# Minibinder mutations against a chorismate-binding protein

The target is a chorismate-binding protein from Gammaproteobacteria, possibly a single domain of it.

Target sequence: LSCSPELFIEFNVNKQIKTRPIKGTMPRYENKEQDLLSKQTLKNSKKDQAENVMIVDLLRNDLSIYANTGSVKTTKLFEIESFNQVHHMVSEITATLKNDINPCLLY

Starting design, the first parent: DNSLTPRIPIDSDGSIRREIEGPPEKFPAFDAFAERIADRAERIRRSGLSRAELRAERERLRSAGSLEDLLVAILVLLLIYQ

In silico complex, binder last:
Amino acid sequence: LSCSPELFIEFNVNKQIKTRPIKGTMPRYENKEQDLLSKQTLKNSKKDQAENVMIVDLLRNDLSIYANTGSVKTTKLFEIESFNQVHHMVSEITATLKNDINPCLLY
Amino acid sequence: DNSLTPRIPIDSDGSIRREIEGPPEKFPAFDAFAERIADRAERIRRSGLSRAELRAERERLRSAGSLEDLLVAILVLLLIYQ
Repeated sequence: LSCSPELFIEFNVNKQIKTRPIKGTMPRYENKEQDLLSKQTLKNSKKDQAENVMIVDLLRNDLSIYANTGSVKTTKLFEIESFNQVHHMVSEITATLKNDINPCLLY
Repeated sequence: DNSLTPRIPIDSDGSIRREIEGPPEKFPAFDAFAERIADRAERIRRSGLSRAELRAERERLRSAGSLEDLLVAILVLLLIYQ
């Protein structure tokens, strides 16, 4: 089984959007000290952090077009999520769309 | 906290998968909307455009003034800047 680390846009009928930009990948190791070092190396990667935060800023600006003022939040920044084969650097942004916006054709 | 969420996942190889959670009969237009967004983003990804052309396409989508186009632009951004 491979749990694919996925880049998501999640949205619902309650006007909530969540997106999870992923940038940066390091291998998993069976040796616990090597595995922890792999995670720490990824967490501290300036290149991946710079690229990840650039995406975060673009997404925040995009979402702010339709979101209630103050609802665009970065809920995770440079967090390392570990999967069966890899660690990924993941950020997470959420927003609540304005009341007069319907993201679906549910009208 | 929990919601009925259509998700537009992108596999680690850059492929787009669509995953719809929740009872489908309750949200058929929502499912169709999510599928259309994913299909549009996938066509852009497979179009053979250079990275510069993909950036330009994203900017056109961002400025189009519709939520659907914005969601496509966000997904294209996620595909390009990974």

Every structure and outcome on this page is computed by a model; none has been measured in an experiment.

## Trial 1: I74W

Here I74W is examined. Predicted binding to the target is about unaffected by it, so the parent stays. Position 74 is in the binder's helix 3. The mutation swaps a branched aliphatic side chain for a much larger aromatic one. Neither version is placed reliably against the target, so there are no contacts to compare and the result stays unexplained.

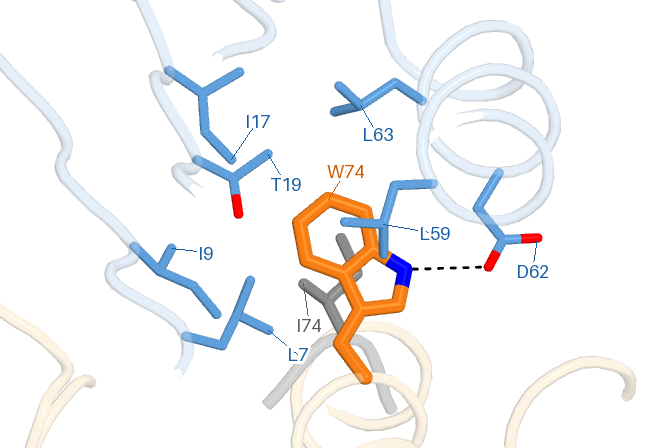
Close-up of I74W, with the old side chain gray, the new one orange and target residues including I9, L59, D62 and L63 blue. These views use one predicted model apiece and draw its polar contacts as dashes; some don't hold up in repeat predictions, and the text doesn't count them.

## Trial 2: I10Y and F30M

The variant with I10Y and F30M is annotated as roughly affinity-preserving, as a prediction. The parent does not change. I10 is in a binder loop and F30 in helix 1. One mutation adds an aromatic ring and the other removes one, while both positions stay largely hydrophobic. With no dependable placement before or after, neither effect can be separated from the other.

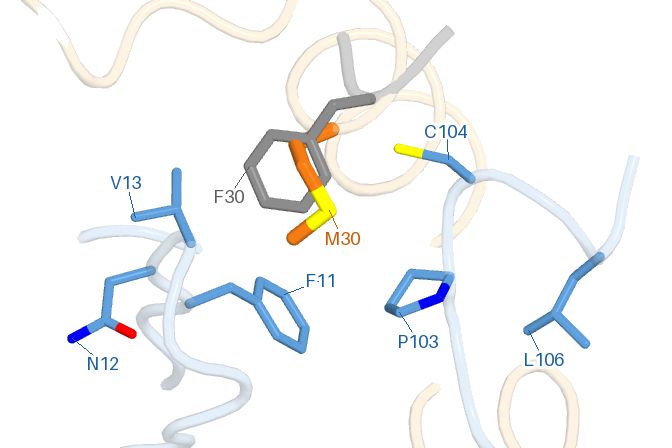
Close-up of F30M, with the old side chain gray, the new one orange and target residues including F11, V13 and L106 blue.

## Trial 3: F30H

Assessed F30H; the binder is predicted to perform about like the parent, which is kept. This is the same helix 1 position, now with a smaller and more polar ring in place of phenylalanine. The model still gives no trustworthy position for either side chain, so the tie does not show that histidine suits this spot.

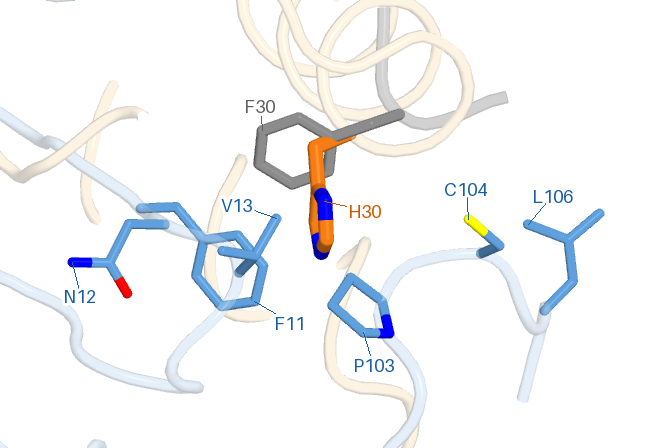
Close-up of F30H, with the old side chain gray, the new one orange and target residues including F11, N12 and V13 blue.

## Trial 4: F33E and L67V

Evaluated F33E together with L67V. This binder is predicted to bind about as strongly as the parent, and neither mutation is carried forward. F33E puts a negative charge in helix 1 where an aromatic ring was; L67V trims a leucine in helix 3. Contacts cannot be read with confidence on either side of the comparison, so the tie has no structural explanation.

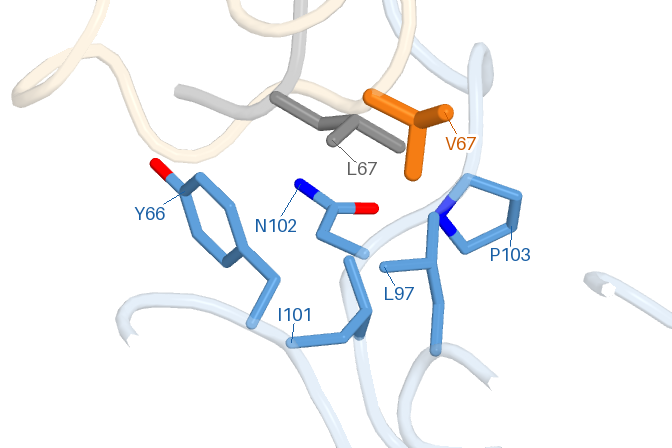
Close-up of L67V, with the old side chain gray, the new one orange and target residues including Y66, L97 and P103 blue.

## Trial 5: L70I

According to the prediction, the L70I variant binds the target about the same as the parent, which remains in place. L70 is in helix 3, and its partners in the parent are unclear. In the variant, I70 rests against the target's Y66. Isoleucine is as greasy as leucine and similar in size, which may be why so little changes.

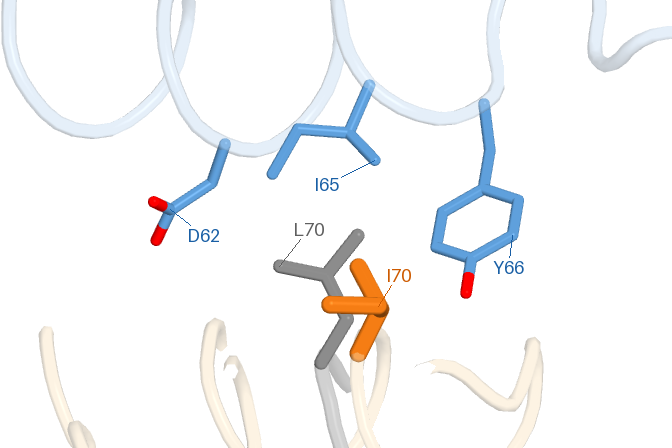
Close-up of L70I, with the old side chain gray, the new one orange and target residues D62, I65 and Y66 blue.

## Trial 6: L71D and L77N

The variant with L71D and L77N — drop; it is predicted to bind the target worse. The parent stays. Both positions are in helix 3, and both lose a hydrophobic side chain, one to a charged residue and one to a polar residue. No reliable contacts are available before or after. Loss of greasy surface is a plausible reason, but the pair cannot be split.

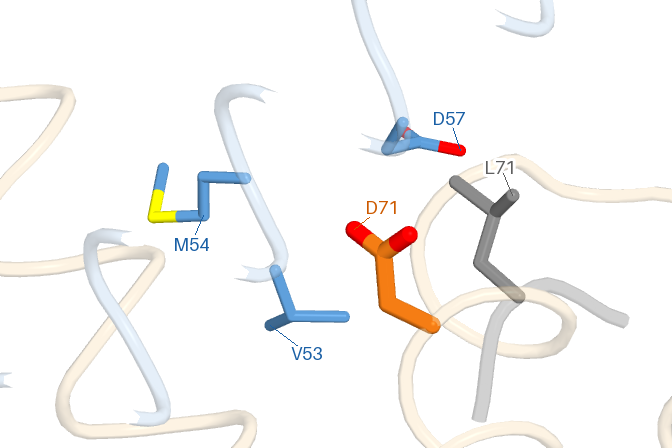
Close-up of L71D, with the old binder laid onto the new pose and target residues V53, M54 and D57 blue.

## Trial 7: F30E

Here F30E is examined. Predicted binding to the target is about unaffected by it, and the parent is retained. Helix 1 now carries a negative charge where it had an aromatic ring. The parent's F30 has no dependable contacts, while E30 only grazes the target's V13. Valine offers nothing for a charge to pair with, yet the outcome does not move, and the contacts do not say why.

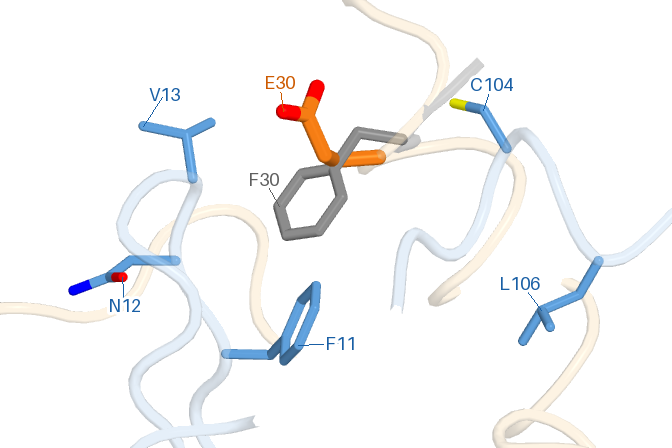
Close-up of F30E, with the old side chain gray, the new one orange and target residues including F11, V13 and L106 blue.

## Trial 8: F27Y

Variant F27Y is annotated as affinity-enhancing, as a prediction, and becomes the new parent. Position 27 is in the loop before helix 1. F27 had no reliable placement, whereas Y27 packs against V13 and Y107 of the target. Tyrosine keeps the aromatic ring and adds a polar hydroxyl, a mix that may suit a site with both a greasy and an aromatic neighbor.

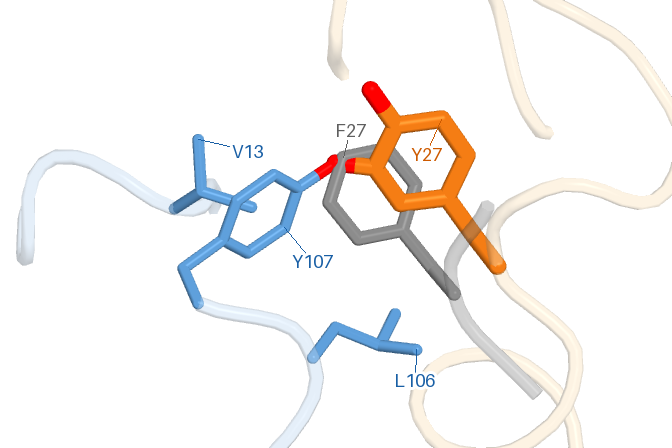
Close-up of F27Y, with the old side chain gray, the new one orange and target residues V13, L106 and Y107 blue.

## Trial 9: T5R

Assessed T5R; the binder is predicted to perform about like the parent, which is kept. T5 is in the binder's strand 1, where it hydrogen-bonds with the target's E10 and packs on it. R5 still packs there and forms a salt bridge with E10. Elsewhere, binder R7 loses its packing on target L7, and I10 and L78 lose theirs on F8. The gain in charge pairing may be offset by those losses.

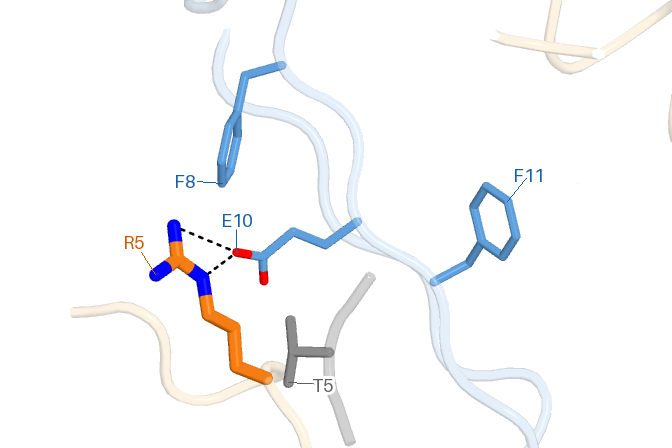
Close-up of T5R, with the old side chain gray, the new one orange and target residues F8, E10 and F11 blue.

## Trial 10: I10V and A29E

Evaluated I10V together with A29E. This binder is predicted to bind more weakly than the parent, so neither mutation is kept. In the parent, loop residue I10 packs on the target's F8, and A29 in helix 1 packs on L106. Neither contact is seen with confidence in the variant. A charge beside a leucine is a likely liability, though the smaller side chain at 10 may also contribute.

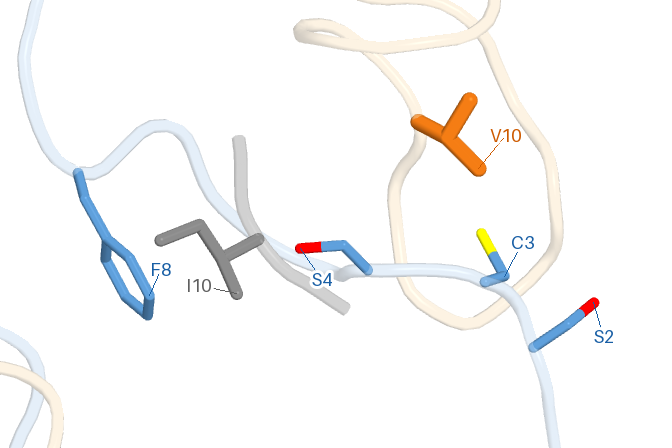
Close-up of I10V, with the variant laid onto the earlier design's pose and target residues including S2, S4 and F8 blue.

## Trial 11: R7Q and I74P

According to the prediction, the variant with R7Q and I74P binds the target worse than the parent, which stays. Binder R7, in strand 1, packs on target L7 and E10; I74, in helix 3, packs on I9, L59, D62 and L63. Neither set of contacts can be confirmed afterward. Proline tends to disrupt helices, and glutamine gives up a positive charge near E10, so either could be responsible.

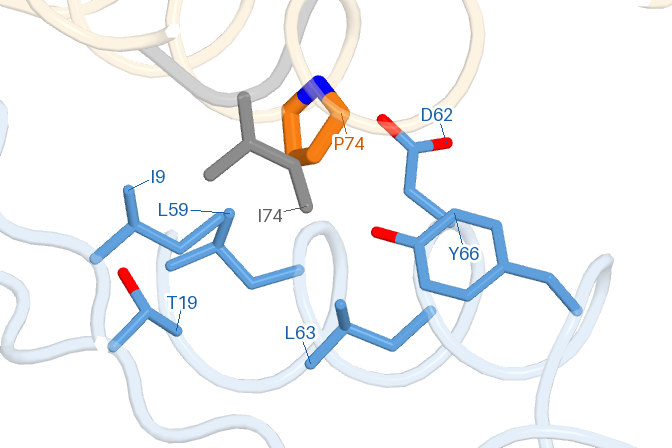
Close-up of I74P, with the old side chain gray, the new one orange and target residues including I9, L59 and L63 blue.

## Trial 12: L71E and L77F

The variant with L71E and L77F — drop; it is predicted to bind the target far worse. The parent is unchanged. Both leucines are in helix 3: L71 packs on the target's I9 and F11, and L77 on L58 and L59. The variant has no reliable contact at either position. A charge facing I9 and F11 is a poor match, but the larger ring at 77 is changed at the same time.

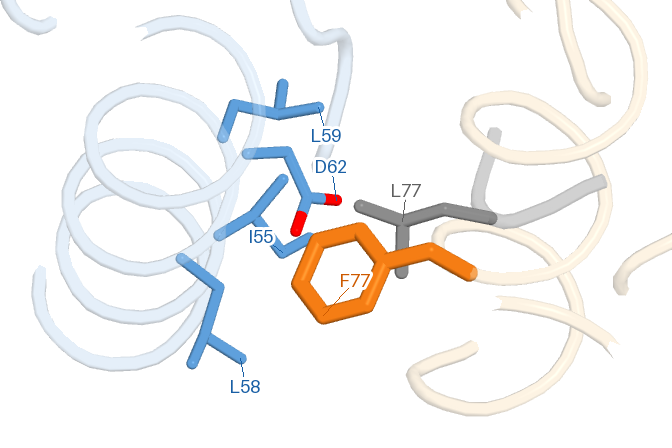
Close-up of L77F, with the old side chain gray, the new one orange and target residues including L58 and L59 blue.

## Trial 13: L71Q

Here L71Q is examined. Predicted binding to the target is strongly diminished by it, and the parent stays. This mutation tests position 71 alone. Leucine's packing on target I9 and F11 is no longer seen with confidence once glutamine replaces it. Glutamine is uncharged and not much different in size, so its polarity is the likely problem.

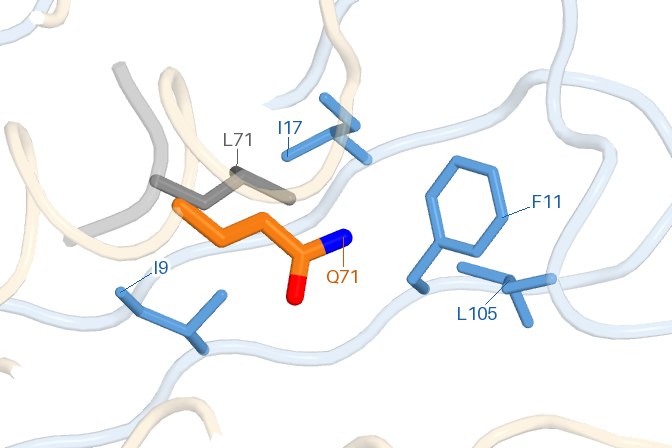
Close-up of L71Q, with the old side chain gray, the new one orange and target residues I9, F11, I17 and L105 blue.

## Trial 14: R62P and S66W

The variant with R62P and S66W is annotated as strongly affinity-lowering, as a prediction. The parent is kept. In helix 2, binder R62 packs on the target's D62 and forms a salt bridge with it. In the next loop, the backbone of binder S66 hydrogen-bonds to target Y66. Neither interaction is reliably present afterward. Proline removes the positive charge and tryptophan adds bulk, but their shares cannot be told apart.

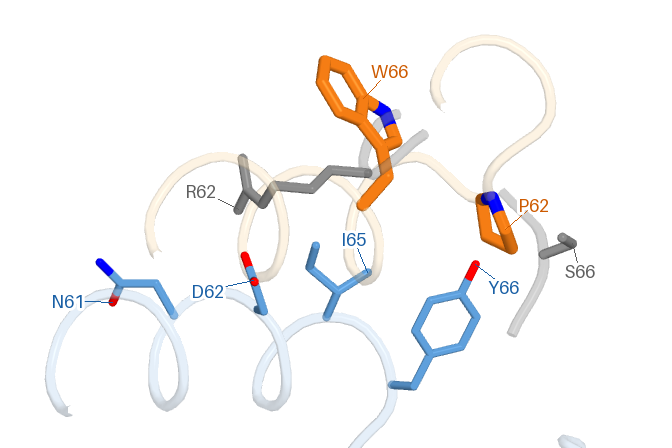
Close-up of R62P and S66W, with the variant laid onto the earlier design's pose and target residues N61, D62, I65 and Y66 blue.

## Trial 15: L4M and R62E

Assessed L4M with R62E; the binder is predicted to underperform the parent, which remains. L4, in a loop near the start of the chain, only brushes the target's N12. R62 makes the salt bridge with target D62. Neither contact is dependable in the variant. E62 would set a negative charge against another one, a likely reason for the loss, although L4M cannot be cleared.

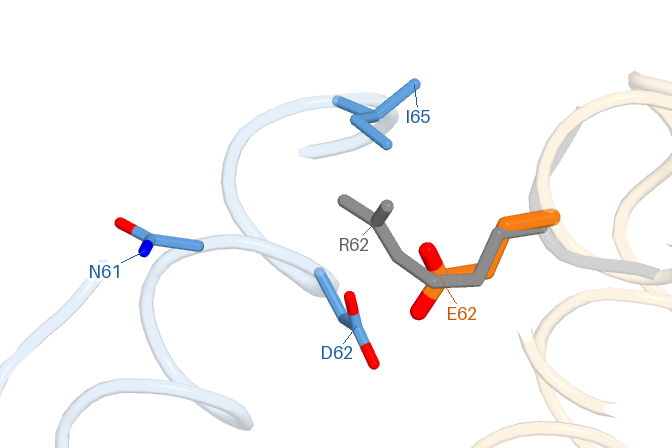
Close-up of R62E, with the old side chain gray, the new one orange and target residues N61, D62 and I65 blue.

## Trial 16: T5D

Evaluated T5D. This binder is predicted to bind more weakly than the parent, so T5 stays. The threonine's hydrogen bond and packing with the target's E10 are not recovered with any confidence. Aspartate brings a negative charge toward a glutamate, and repulsion probably accounts for the drop. That fits T5R, whose opposite charge was tolerated here.

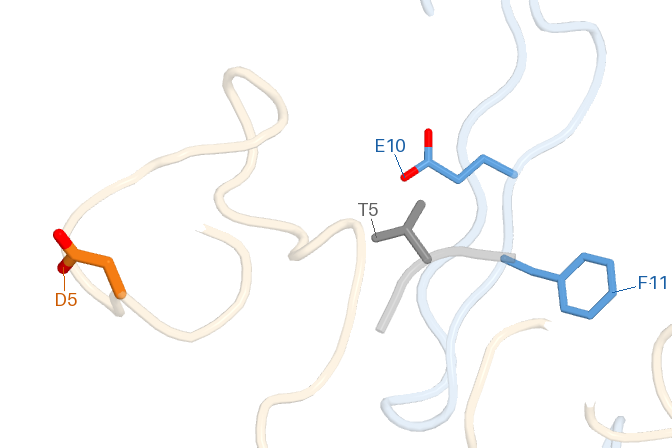
Close-up of T5D, with the variant laid onto the earlier design's pose and target residues E10 and F11 blue.

## Trial 17: P6I and L78S

According to the prediction, the variant with P6I and L78S binds the target far better than the parent, and both mutations are carried forward. In strand 1, P6 sits only loosely near target E10, F11 and N12. I6 instead packs on F11 and forms a backbone-to-backbone hydrogen bond with it, and binder L4 gains one with V13. In helix 3, L78 gives up packing on F8 and P21, as S78 has no steady contact; L67 also loses P103. Isoleucine favors strands more than proline does, which may help, but the two mutations were not tested apart.

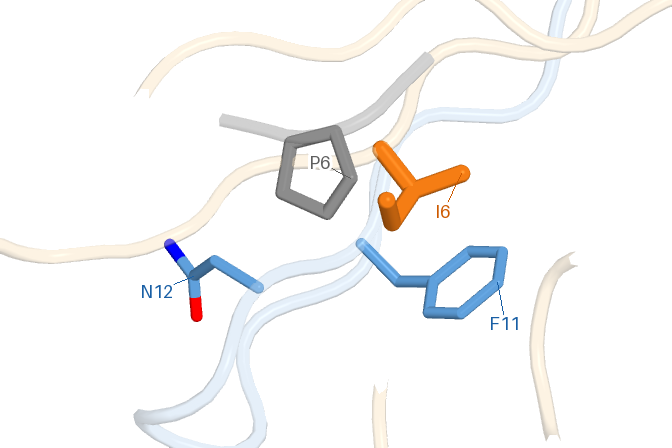
Close-up of P6I, with the old side chain gray, the new one orange and target residues F11 and N12 blue.

## Trial 18: I37V

The I37V variant — no gain, no loss to speak of, by prediction; the parent stays. I37 is in helix 1 and makes only slight contact with the target's F11. The shorter V37 makes no steady contact. Losing so marginal a touch probably costs little.

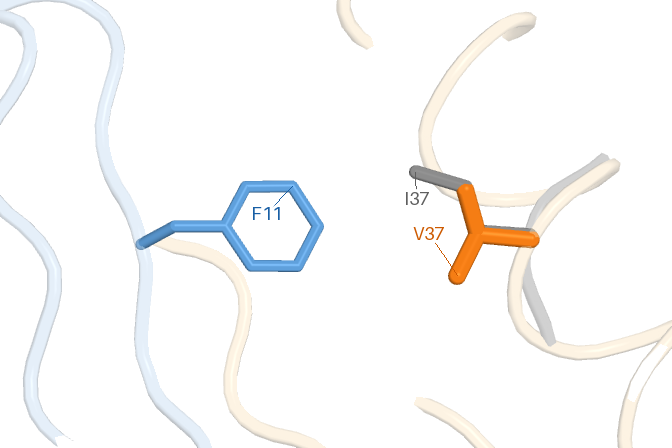
Close-up of I37V, with the old side chain gray, the new one orange and target residue F11 blue.

## The resulting design

The best design carries F27Y, P6I and L78S, and is predicted to bind far better than the starting design. Its modelled interface is confident.

Final design: DNSLTIRIPIDSDGSIRREIEGPPEKYPAFDAFAERIADRAERIRRSGLSRAELRAERERLRSAGSLEDLLVAILVLSLIYQ

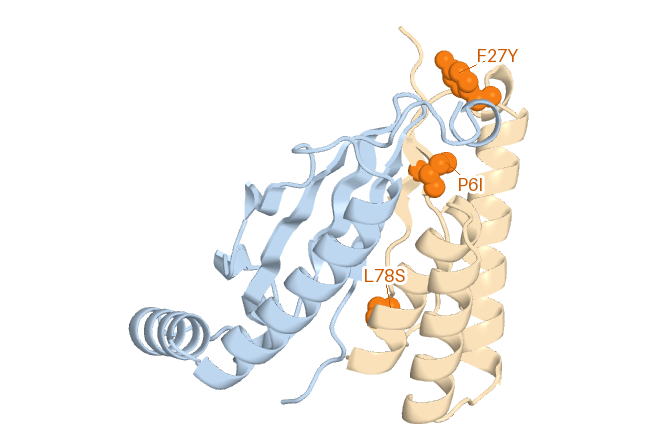
The whole final complex, with the target pale blue, the binder pale orange and the side chains that differ from the start shown as orange spheres.

## What this target wants from a binder

The predictions favor a strand at binder positions 4 to 8 that pairs with the target around I9 to V13. Position 6 looks best with a strand-friendly hydrophobic residue such as isoleucine, though P6I was only tried with L78S. Position 5 faces E10: threonine or arginine is tolerated, and aspartate is best avoided.

Beside that strand, Y27 packs on V13 and Y107, while F30 and F33 cover a greasy patch including F11. Aromatic side chains fit there, but the ties at 30 and 33 came before the parent had a reliable pose, so they are weak evidence that other residues would do.

R58 and R62 both form salt bridges with the target's D62. Positive charge is the natural choice; both replacements at 62 went with losses, though always alongside another mutation. The backbones of G65 and S66 hydrogen-bond to target Y66, so bulk in that loop is a risk.

Helix 3 needs hydrophobic side chains toward the target. L67 and L70 meet Y66, I74 meets L59, and L77 meets L58 and L59. Position 71 is the clearest case: glutamine alone brings a large predicted loss, and the acidic variants also lose, in company. Position 78 is more forgiving, since serine appears in the best design. Avoid polar or charged residues at 71, and be wary of proline within the helix.